An exposed phenylalanine, one of an adjacent pair on a helix, marked the binding site on the target, a Roadblock/LAMTOR2 domain-containing protein from Persephonella. An 84-residue minibinder faced this helix and the neighbouring strands and loops with its helices 1 and 3.

Target sequence: MNRNELNEILDKPIKHAEAIFVYEGGIPTAYKFAPYIPDNPDTFFMYVSQIDRIYQHLKNISFNKLYHHKVRVGNKEMYMFVYRITDDVYVFVFSDSLDIELGPILFKQVIKPIINHFK

Starting binder sequence: MKEYSKEFKKYYKNLKEFLKRETKKMSKYLFRKNGLSEKAAEEFFKELKKEIDKNAHKLKSSQEIIEFLLKMRELILEEIKKLQ

Modelled complex:
Amino acid sequence: MNRNELNEILDKPIKHAEAIFVYEGGIPTAYKFAPYIPDNPDTFFMYVSQIDRIYQHLKNISFNKLYHHKVRVGNKEMYMFVYRITDDVYVFVFSDSLDIELGPILFKQVIKPIINHFK
Amino acid sequence: MKEYSKEFKKYYKNLKEFLKRETKKMSKYLFRKNGLSEKAAEEFFKELKKEIDKNAHKLKSSQEIIEFLLKMRELILEEIKKLQ
């Protein structure tokens, strides 16, 4: 499967999230920012640093459960939702607010299409 | 522009450190997953470090950073195949 399909999934307009990352084999391989988030390397590093701080602990999480972690990116608190698709593939979704109820919404709109890509 | 040179130096230092850290972790992980030692991964990482030092200044966008990491992964997988 080529990477164009994943990029097309990520190109869909997102609501309720400001950043999405796909990790394969411990590195980021795809990402999307909401239109109001500047897409530059410094911004990229701010989100990736939050992922990398907990990444080594994620190898033990279940495949069928949406996890959440409260994180701070810059001066803003939000949830980072985490889903383990395979042993090596994870999706991280940073919500646009500190609202746990966004989890099911973001799962349906963002994470599930990505799961289907990796099936 | 001259007013960007100090900021560019800090950016490229941070970028190099990031690329080296992620590539080293990936090398160790992929070698171990394929039955090879982490020490062998660290030896091969010396070659990957040269590639990072040579090319990091060319990476000016988040997408280019991701593409470079994917290239590093391909090089690691090629080396693993040679050692098996």

All structures were predicted, and each outcome came from comparing computed interfaces rather than from measurement. Each candidate was built on, and judged against, the best design up to that point, called the baseline. Residues belong to the binder unless assigned to the target.

## Candidate 1: M26N + L36V

Checked in silico, M26N + L36V looked like an upgrade, and both swaps entered the baseline. On helix 1, M26 had rested against target I27, whereas the smaller, polar asparagine only grazed target G25 and I27. Loop position 36 made no lasting target contact as either residue. Contacts along helix 3 also rearranged, but none of this clearly explained the gain or assigned it to one swap.

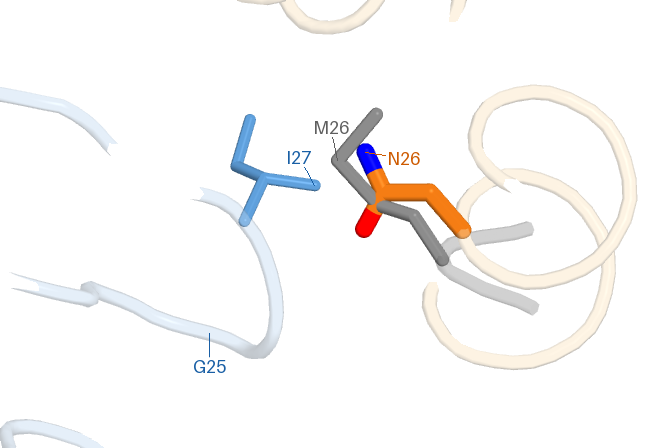
M26N beside target G25 and I27, with the old side chain in gray, the new one in orange and target residues in blue. The close-ups each come from a single predicted structure, whose polar contacts are dashed; the text follows the consensus of the predictions, so the two can differ.

## Candidate 2: S62P + Q63K

With S62P + Q63K in place, the binder was predicted to outperform the baseline, and both swaps were kept. At the start of helix 3, S62 had hydrogen-bonded to target D39. Proline gave up that bonding but nestled against target Y31, D39, N40, P41 and F44. K63 only brushed target Y31, losing the packing and backbone hydrogen bond of Q63. Proline often suits a helix's first turn, although this pair alone could not apportion the credit.

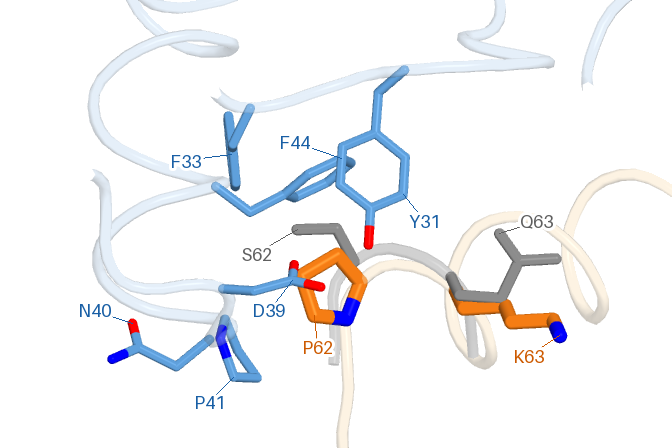
S62P + Q63K with target Y31, F33, D39, N40, P41 and F44.

## Candidate 3: N26M + I65M

With N26M + I65M, the binder's modelled hold on the target loosened, and the baseline stood. Methionine at 26 still met target I27 but could not make the hydrogen bond that N26 had by now formed with the backbone of target G25. On helix 3, M65 added target F44 to the existing contacts with target P41 and F45. The missing bond or the greater flexibility of methionine may have outweighed that extra reach.

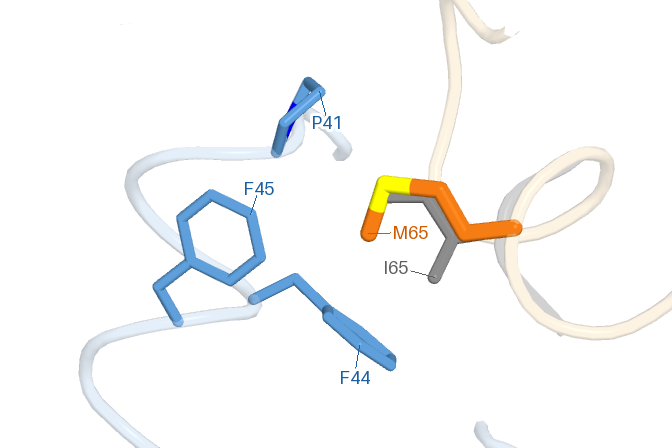
I65M with target P41, F44 and F45.

## Candidate 4: I65V

Assessed in silico, I65V looked like a large downgrade and was dropped. Isoleucine had spanned target P41 and F45, while valine, one carbon smaller, reached only the proline. Polar contacts gained by K33 and R73 did not compensate, suggesting that nonpolar contact with this target phenylalanine mattered.

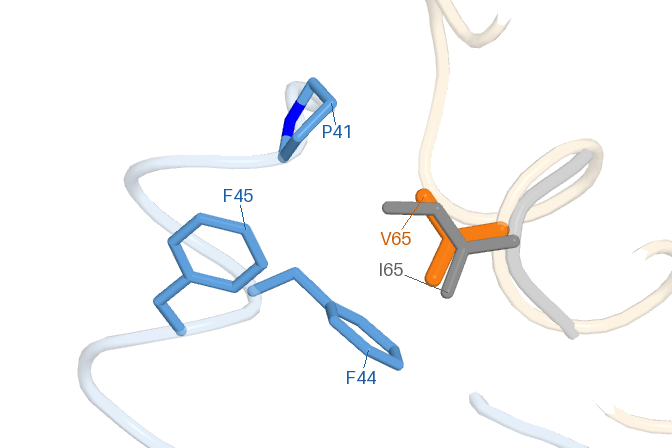
I65V with target P41, F44 and F45.

## Candidate 5: P62S

With P62S in place, the binder was predicted to underperform the baseline, so proline stayed. Serine recovered its hydrogen bonds to target D39 but lost the close fit against target N40 and P41. The binder moved, and K25 and N26 lost their bonds to the backbone of the target's G25–G26 loop. Because K63 was retained, this reversal showed that proline contributed on its own.

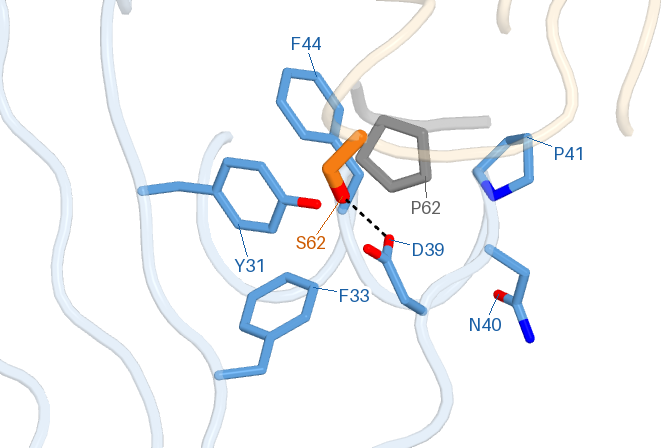
P62S with target Y31, F33, D39, N40, P41 and F44.

## Candidate 6: P62I

With P62I, the predicted hold loosened greatly, and the swap was discarded. In a shifted binder, isoleucine lay against target F44 and F45, away from target Y31 and the D39–P41 stretch that proline had covered. Hydrophobicity alone therefore seemed insufficient here; the compact ring and constrained backbone of proline probably mattered.

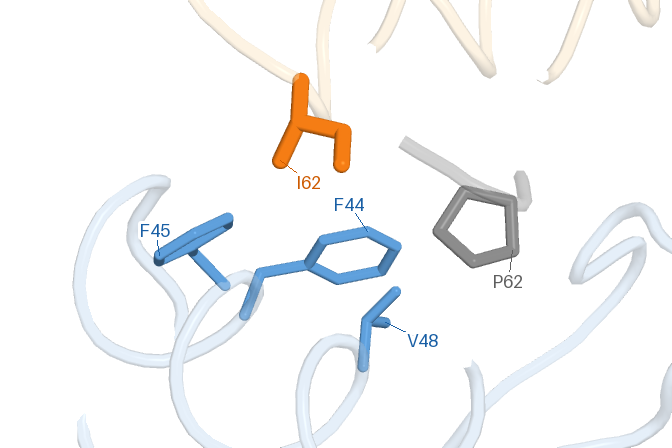
P62I with target F44, F45 and V48, the old binder superimposed on the new pose.

## Candidate 7: L70R

Examined in silico, L70R looked like a severe downgrade and was not kept. On helix 3, leucine had lain against target R3 and T29. Arginine preserved the threonine contact but brought a positive charge close to target R3, making repulsion the likely cause.

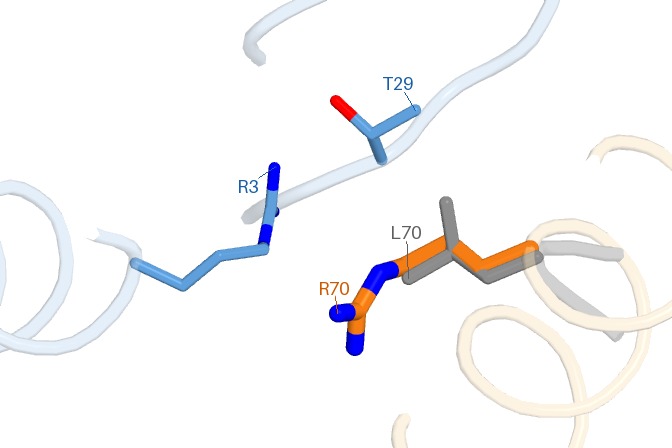
L70R with target R3 and T29.

## Candidate 8: E22K

With E22K in place, the binder was predicted to outperform the baseline and replaced it. On helix 1, glutamate had put a negative charge near target D52. Lysine formed a salt bridge with that aspartate, hydrogen-bonded to the backbone of target G26 and leaned on target I27. K25 lost its own contacts with target G26, but turning repulsion into attraction apparently more than covered the cost.

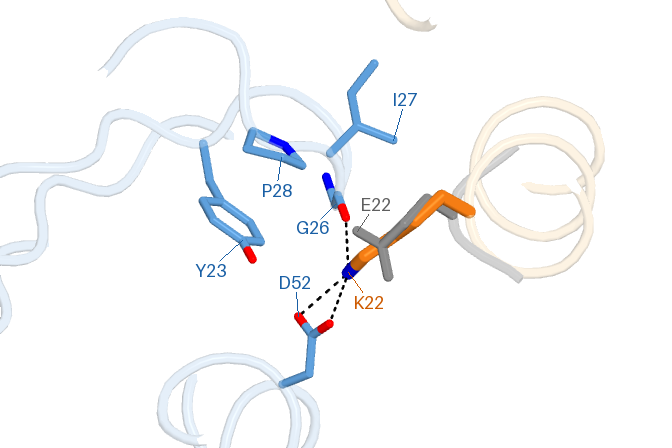
E22K with target Y23, G26, I27, P28 and D52.

## Candidate 9: S61M + K63V

With S61M + K63V, the computed hold loosened, and neither swap was retained. In the loop before helix 3, S61 had skimmed target P41, and methionine added only a glancing contact with target D39. V63 gained a backbone hydrogen bond to target Y31, while N26 lost its bond to target G25. That loss, or valine's modest tendency to form helices, may have contributed.

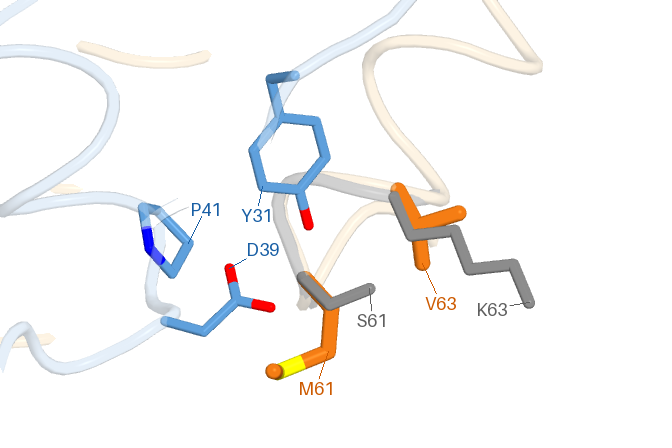
S61M + K63V with target Y31, D39 and P41.

## Candidate 10: K22N + I66Y

Checked in silico, K22N + I66Y looked like a major downgrade and was set aside. The binder could not be placed reliably, so its new contacts were unknown. In the baseline, I66 on helix 3 had fitted between the target's P28–Y31 strand and F44. Tyrosine may have been too bulky there, and neutral asparagine could not replace the K22 salt bridge to target D52.

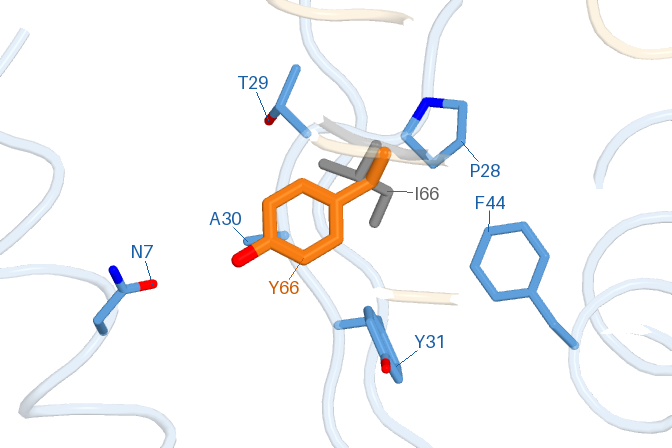
I66Y with target N7, P28, T29, A30, Y31 and F44.

## Candidate 11: N26M + I65Y

With N26M + I65Y in place, the binder was predicted to fall far short of the baseline, which stood. M26 kept neither the bond to target G25 nor steady contact with target I27. Y65 met target F44 and F45 but left target P41. The binder slid, pulling Y11 off target P41 and F18 off target F45 and V48. The larger ring may have forced the movement, though the swaps were not separated.

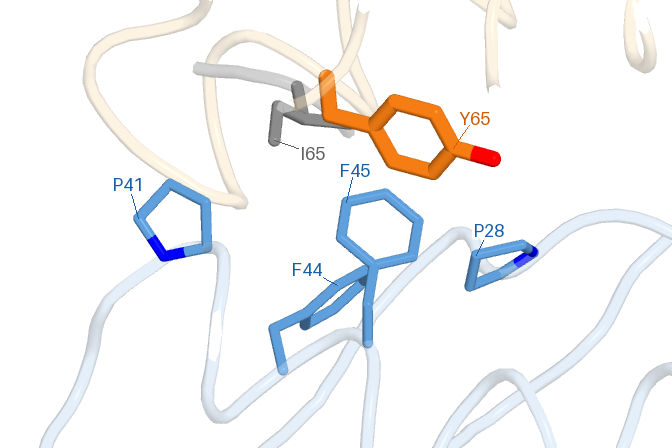
I65Y with target P28, P41, F44 and F45.

## Candidate 12: R21H + L69Q

With R21H + L69Q, the modelled hold slackened, and the pair was dropped. On helix 1, R21 had formed a salt bridge with target D52, whereas histidine found no consistent partner. On helix 3, leucine had covered target I27 and P28, but polar glutamine kept only the former. Either loss could have caused the accompanying shift, which moved Y11 and F18 toward target Q50 and S49, respectively.

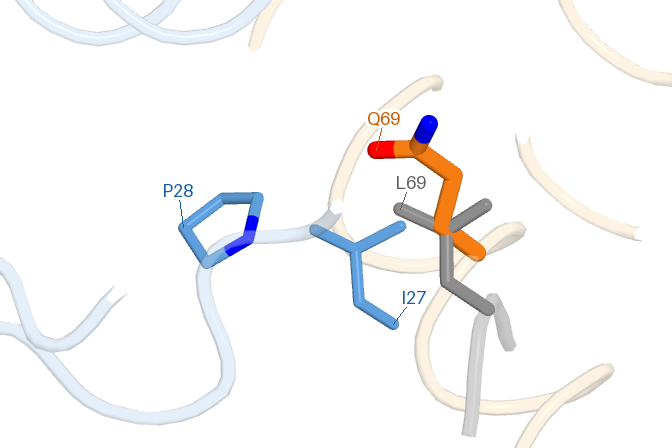
L69Q with target I27 and P28.

## Candidate 13: R21K + P62S

Evaluated in silico, R21K + P62S looked like a large downgrade and was not carried forward. Lysine kept the positive charge but paired with target D88 instead of D52. Serine lost proline's seat around target Y31 and P41 and merely grazed target F45. P62S alone had been unfavorable on an earlier baseline, so R21K may have deepened that penalty.

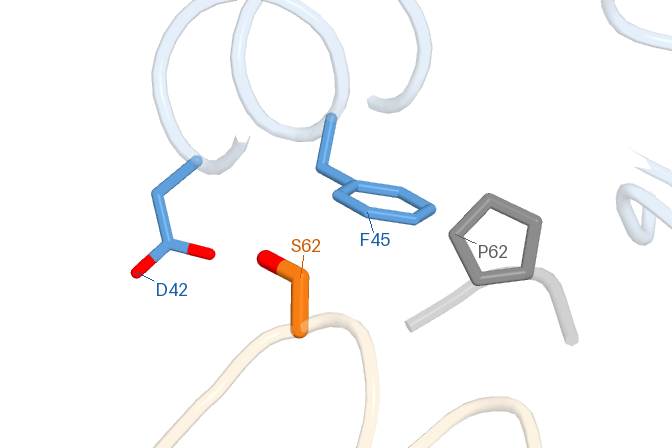
P62S with target D42 and F45, the old binder superimposed on the new pose.

## Candidate 14: K22L + I66L

With K22L + I66L in place, the binder was predicted to trail the baseline by a wide margin, and both swaps were discarded. L22 still touched target I27 but could form neither the salt bridge to target D52 nor the hydrogen bond to target G26. L66 stayed on the target's P28–Y31 strand but lost target F44, plausibly because leucine branches differently. The share of each swap remained unresolved.

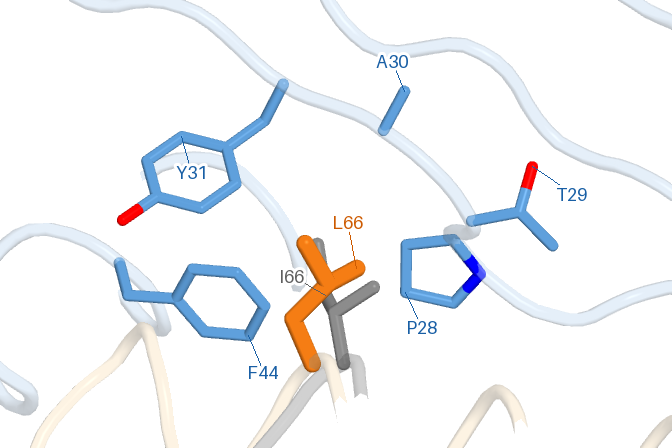
I66L with target P28, T29, A30, Y31 and F44.

## Candidate 15: F18K + L69A

With F18K + L69A, the predicted hold weakened sharply, leaving the baseline unchanged. On helix 1, F18 had covered target F45 and V48, while lysine made no stable target contact. Alanine at 69 retained target I27 but no longer reached target P28. The binder shifted, bringing Y4 onto target P41 in place of Y11, probably because both helices had lost hydrophobic surface.

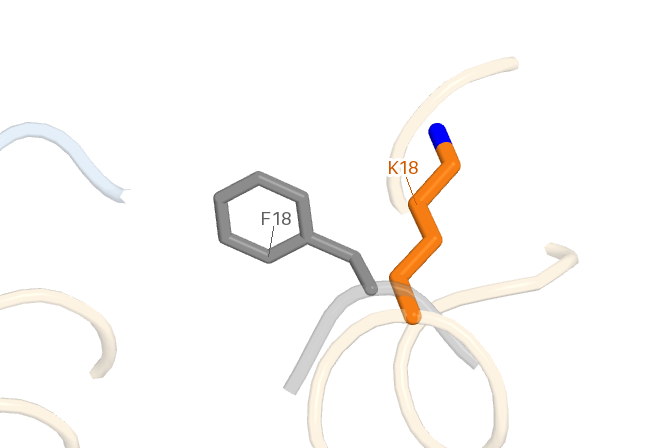
F18K with the old binder superimposed on the new pose and no target residue near enough to draw.

## Candidate 16: F18W

Tested in silico, F18W looked like a steep downgrade, so phenylalanine remained. The binder adopted a different orientation, with tryptophan against target G25 instead of target F45 and V48. Aromatic character was evidently not enough, and the larger ring system may not have fitted the original space.

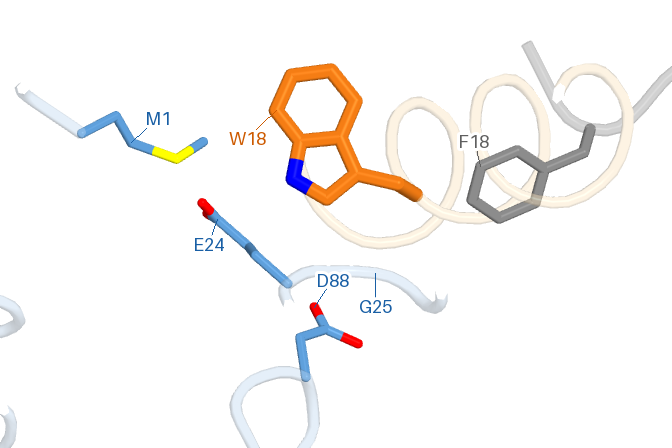
F18W with target M1, E24, G25 and D88, the old binder superimposed on the new pose.

## Candidate 17: R73K

With R73K in place, the binder was predicted to underperform the baseline heavily, and arginine was retained. On helix 3, R73 had formed a salt bridge with target E24 despite lying near the like-charged target R3. Lysine kept the bridge and avoided that neighbour, so the local contacts did not explain the result. The cost may have come from a shift that parted Y11 from target P41 and F18 from target F45 and V48.

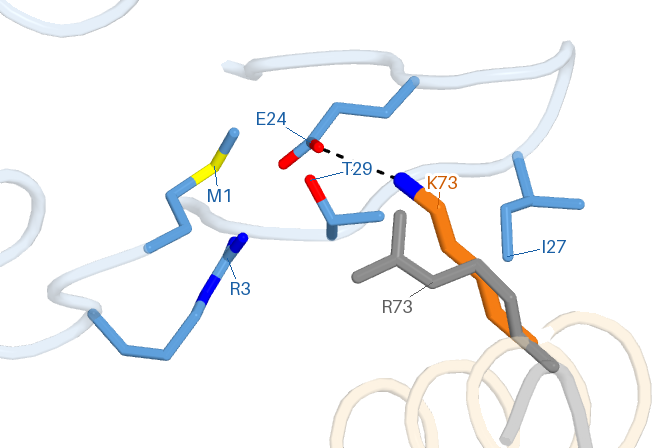
R73K with target M1, R3, E24, I27 and T29.

## Candidate 18: P62S + K63E

With P62S + K63E, the computed hold loosened greatly, and the pair was rejected. Serine hydrogen-bonded to target D39 and the backbone of target N40 but lacked proline's contact with target P41. E63 gained a backbone hydrogen bond to target Y31, which lysine had only brushed. These bonds apparently could not replace proline, and added negative charge in the region of target D39 may also have been unfavorable.

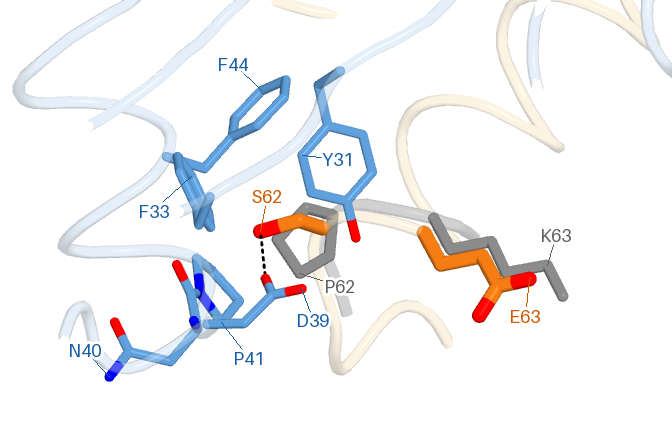
P62S + K63E with target Y31, F33, D39, N40, P41 and F44.

## Final design and predicted preferences

Candidate 8 was the best overall, carrying E22K + M26N + L36V + S62P + Q63K. It was predicted to be far better than the starting binder, and its interface was modelled with confidence.

Final binder sequence: MKEYSKEFKKYYKNLKEFLKRKTKKNSKYLFRKNGVSEKAAEEFFKELKKEIDKNAHKLKSPKEIIEFLLKMRELILEEIKKLQ

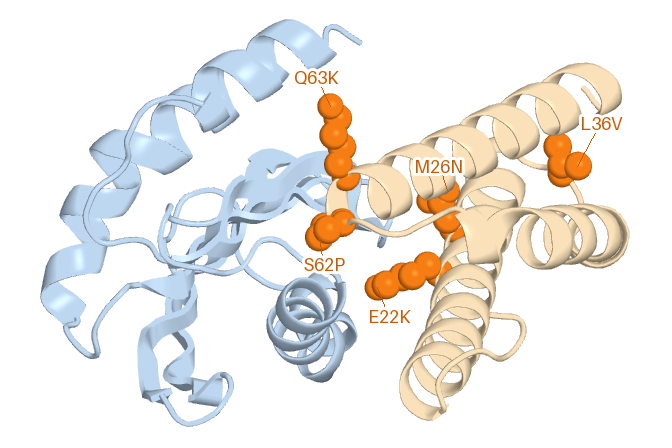
The final complex, with the target in pale blue, the binder in pale orange and side chains differing from the start as orange spheres.

The predictions favored a closely fitted nonpolar core. Y11, L15, F18 and I65 gathered around target F45, I66 bridged target F44 and the adjacent strand, and L69 and L70 covered target I27–T29. Single swaps supported phenylalanine at 18, proline at 62, isoleucine at 65 and leucine at 70. Support for I66 and L69 came only from paired swaps, and Y11 and L15 were never varied.

Around that core, the predictions favored complementary polar groups: lysine at 22 facing target D52, arginine at 73 facing target E24 and, less certainly, arginine at 21 beside target D52 and asparagine at 26 against the target's glycine loop. They disfavored an acid at 22, a positive charge at 70 beside target R3, the replacement of P62, and core side chains that were smaller, bulkier or more polar, even when the swap appeared conservative.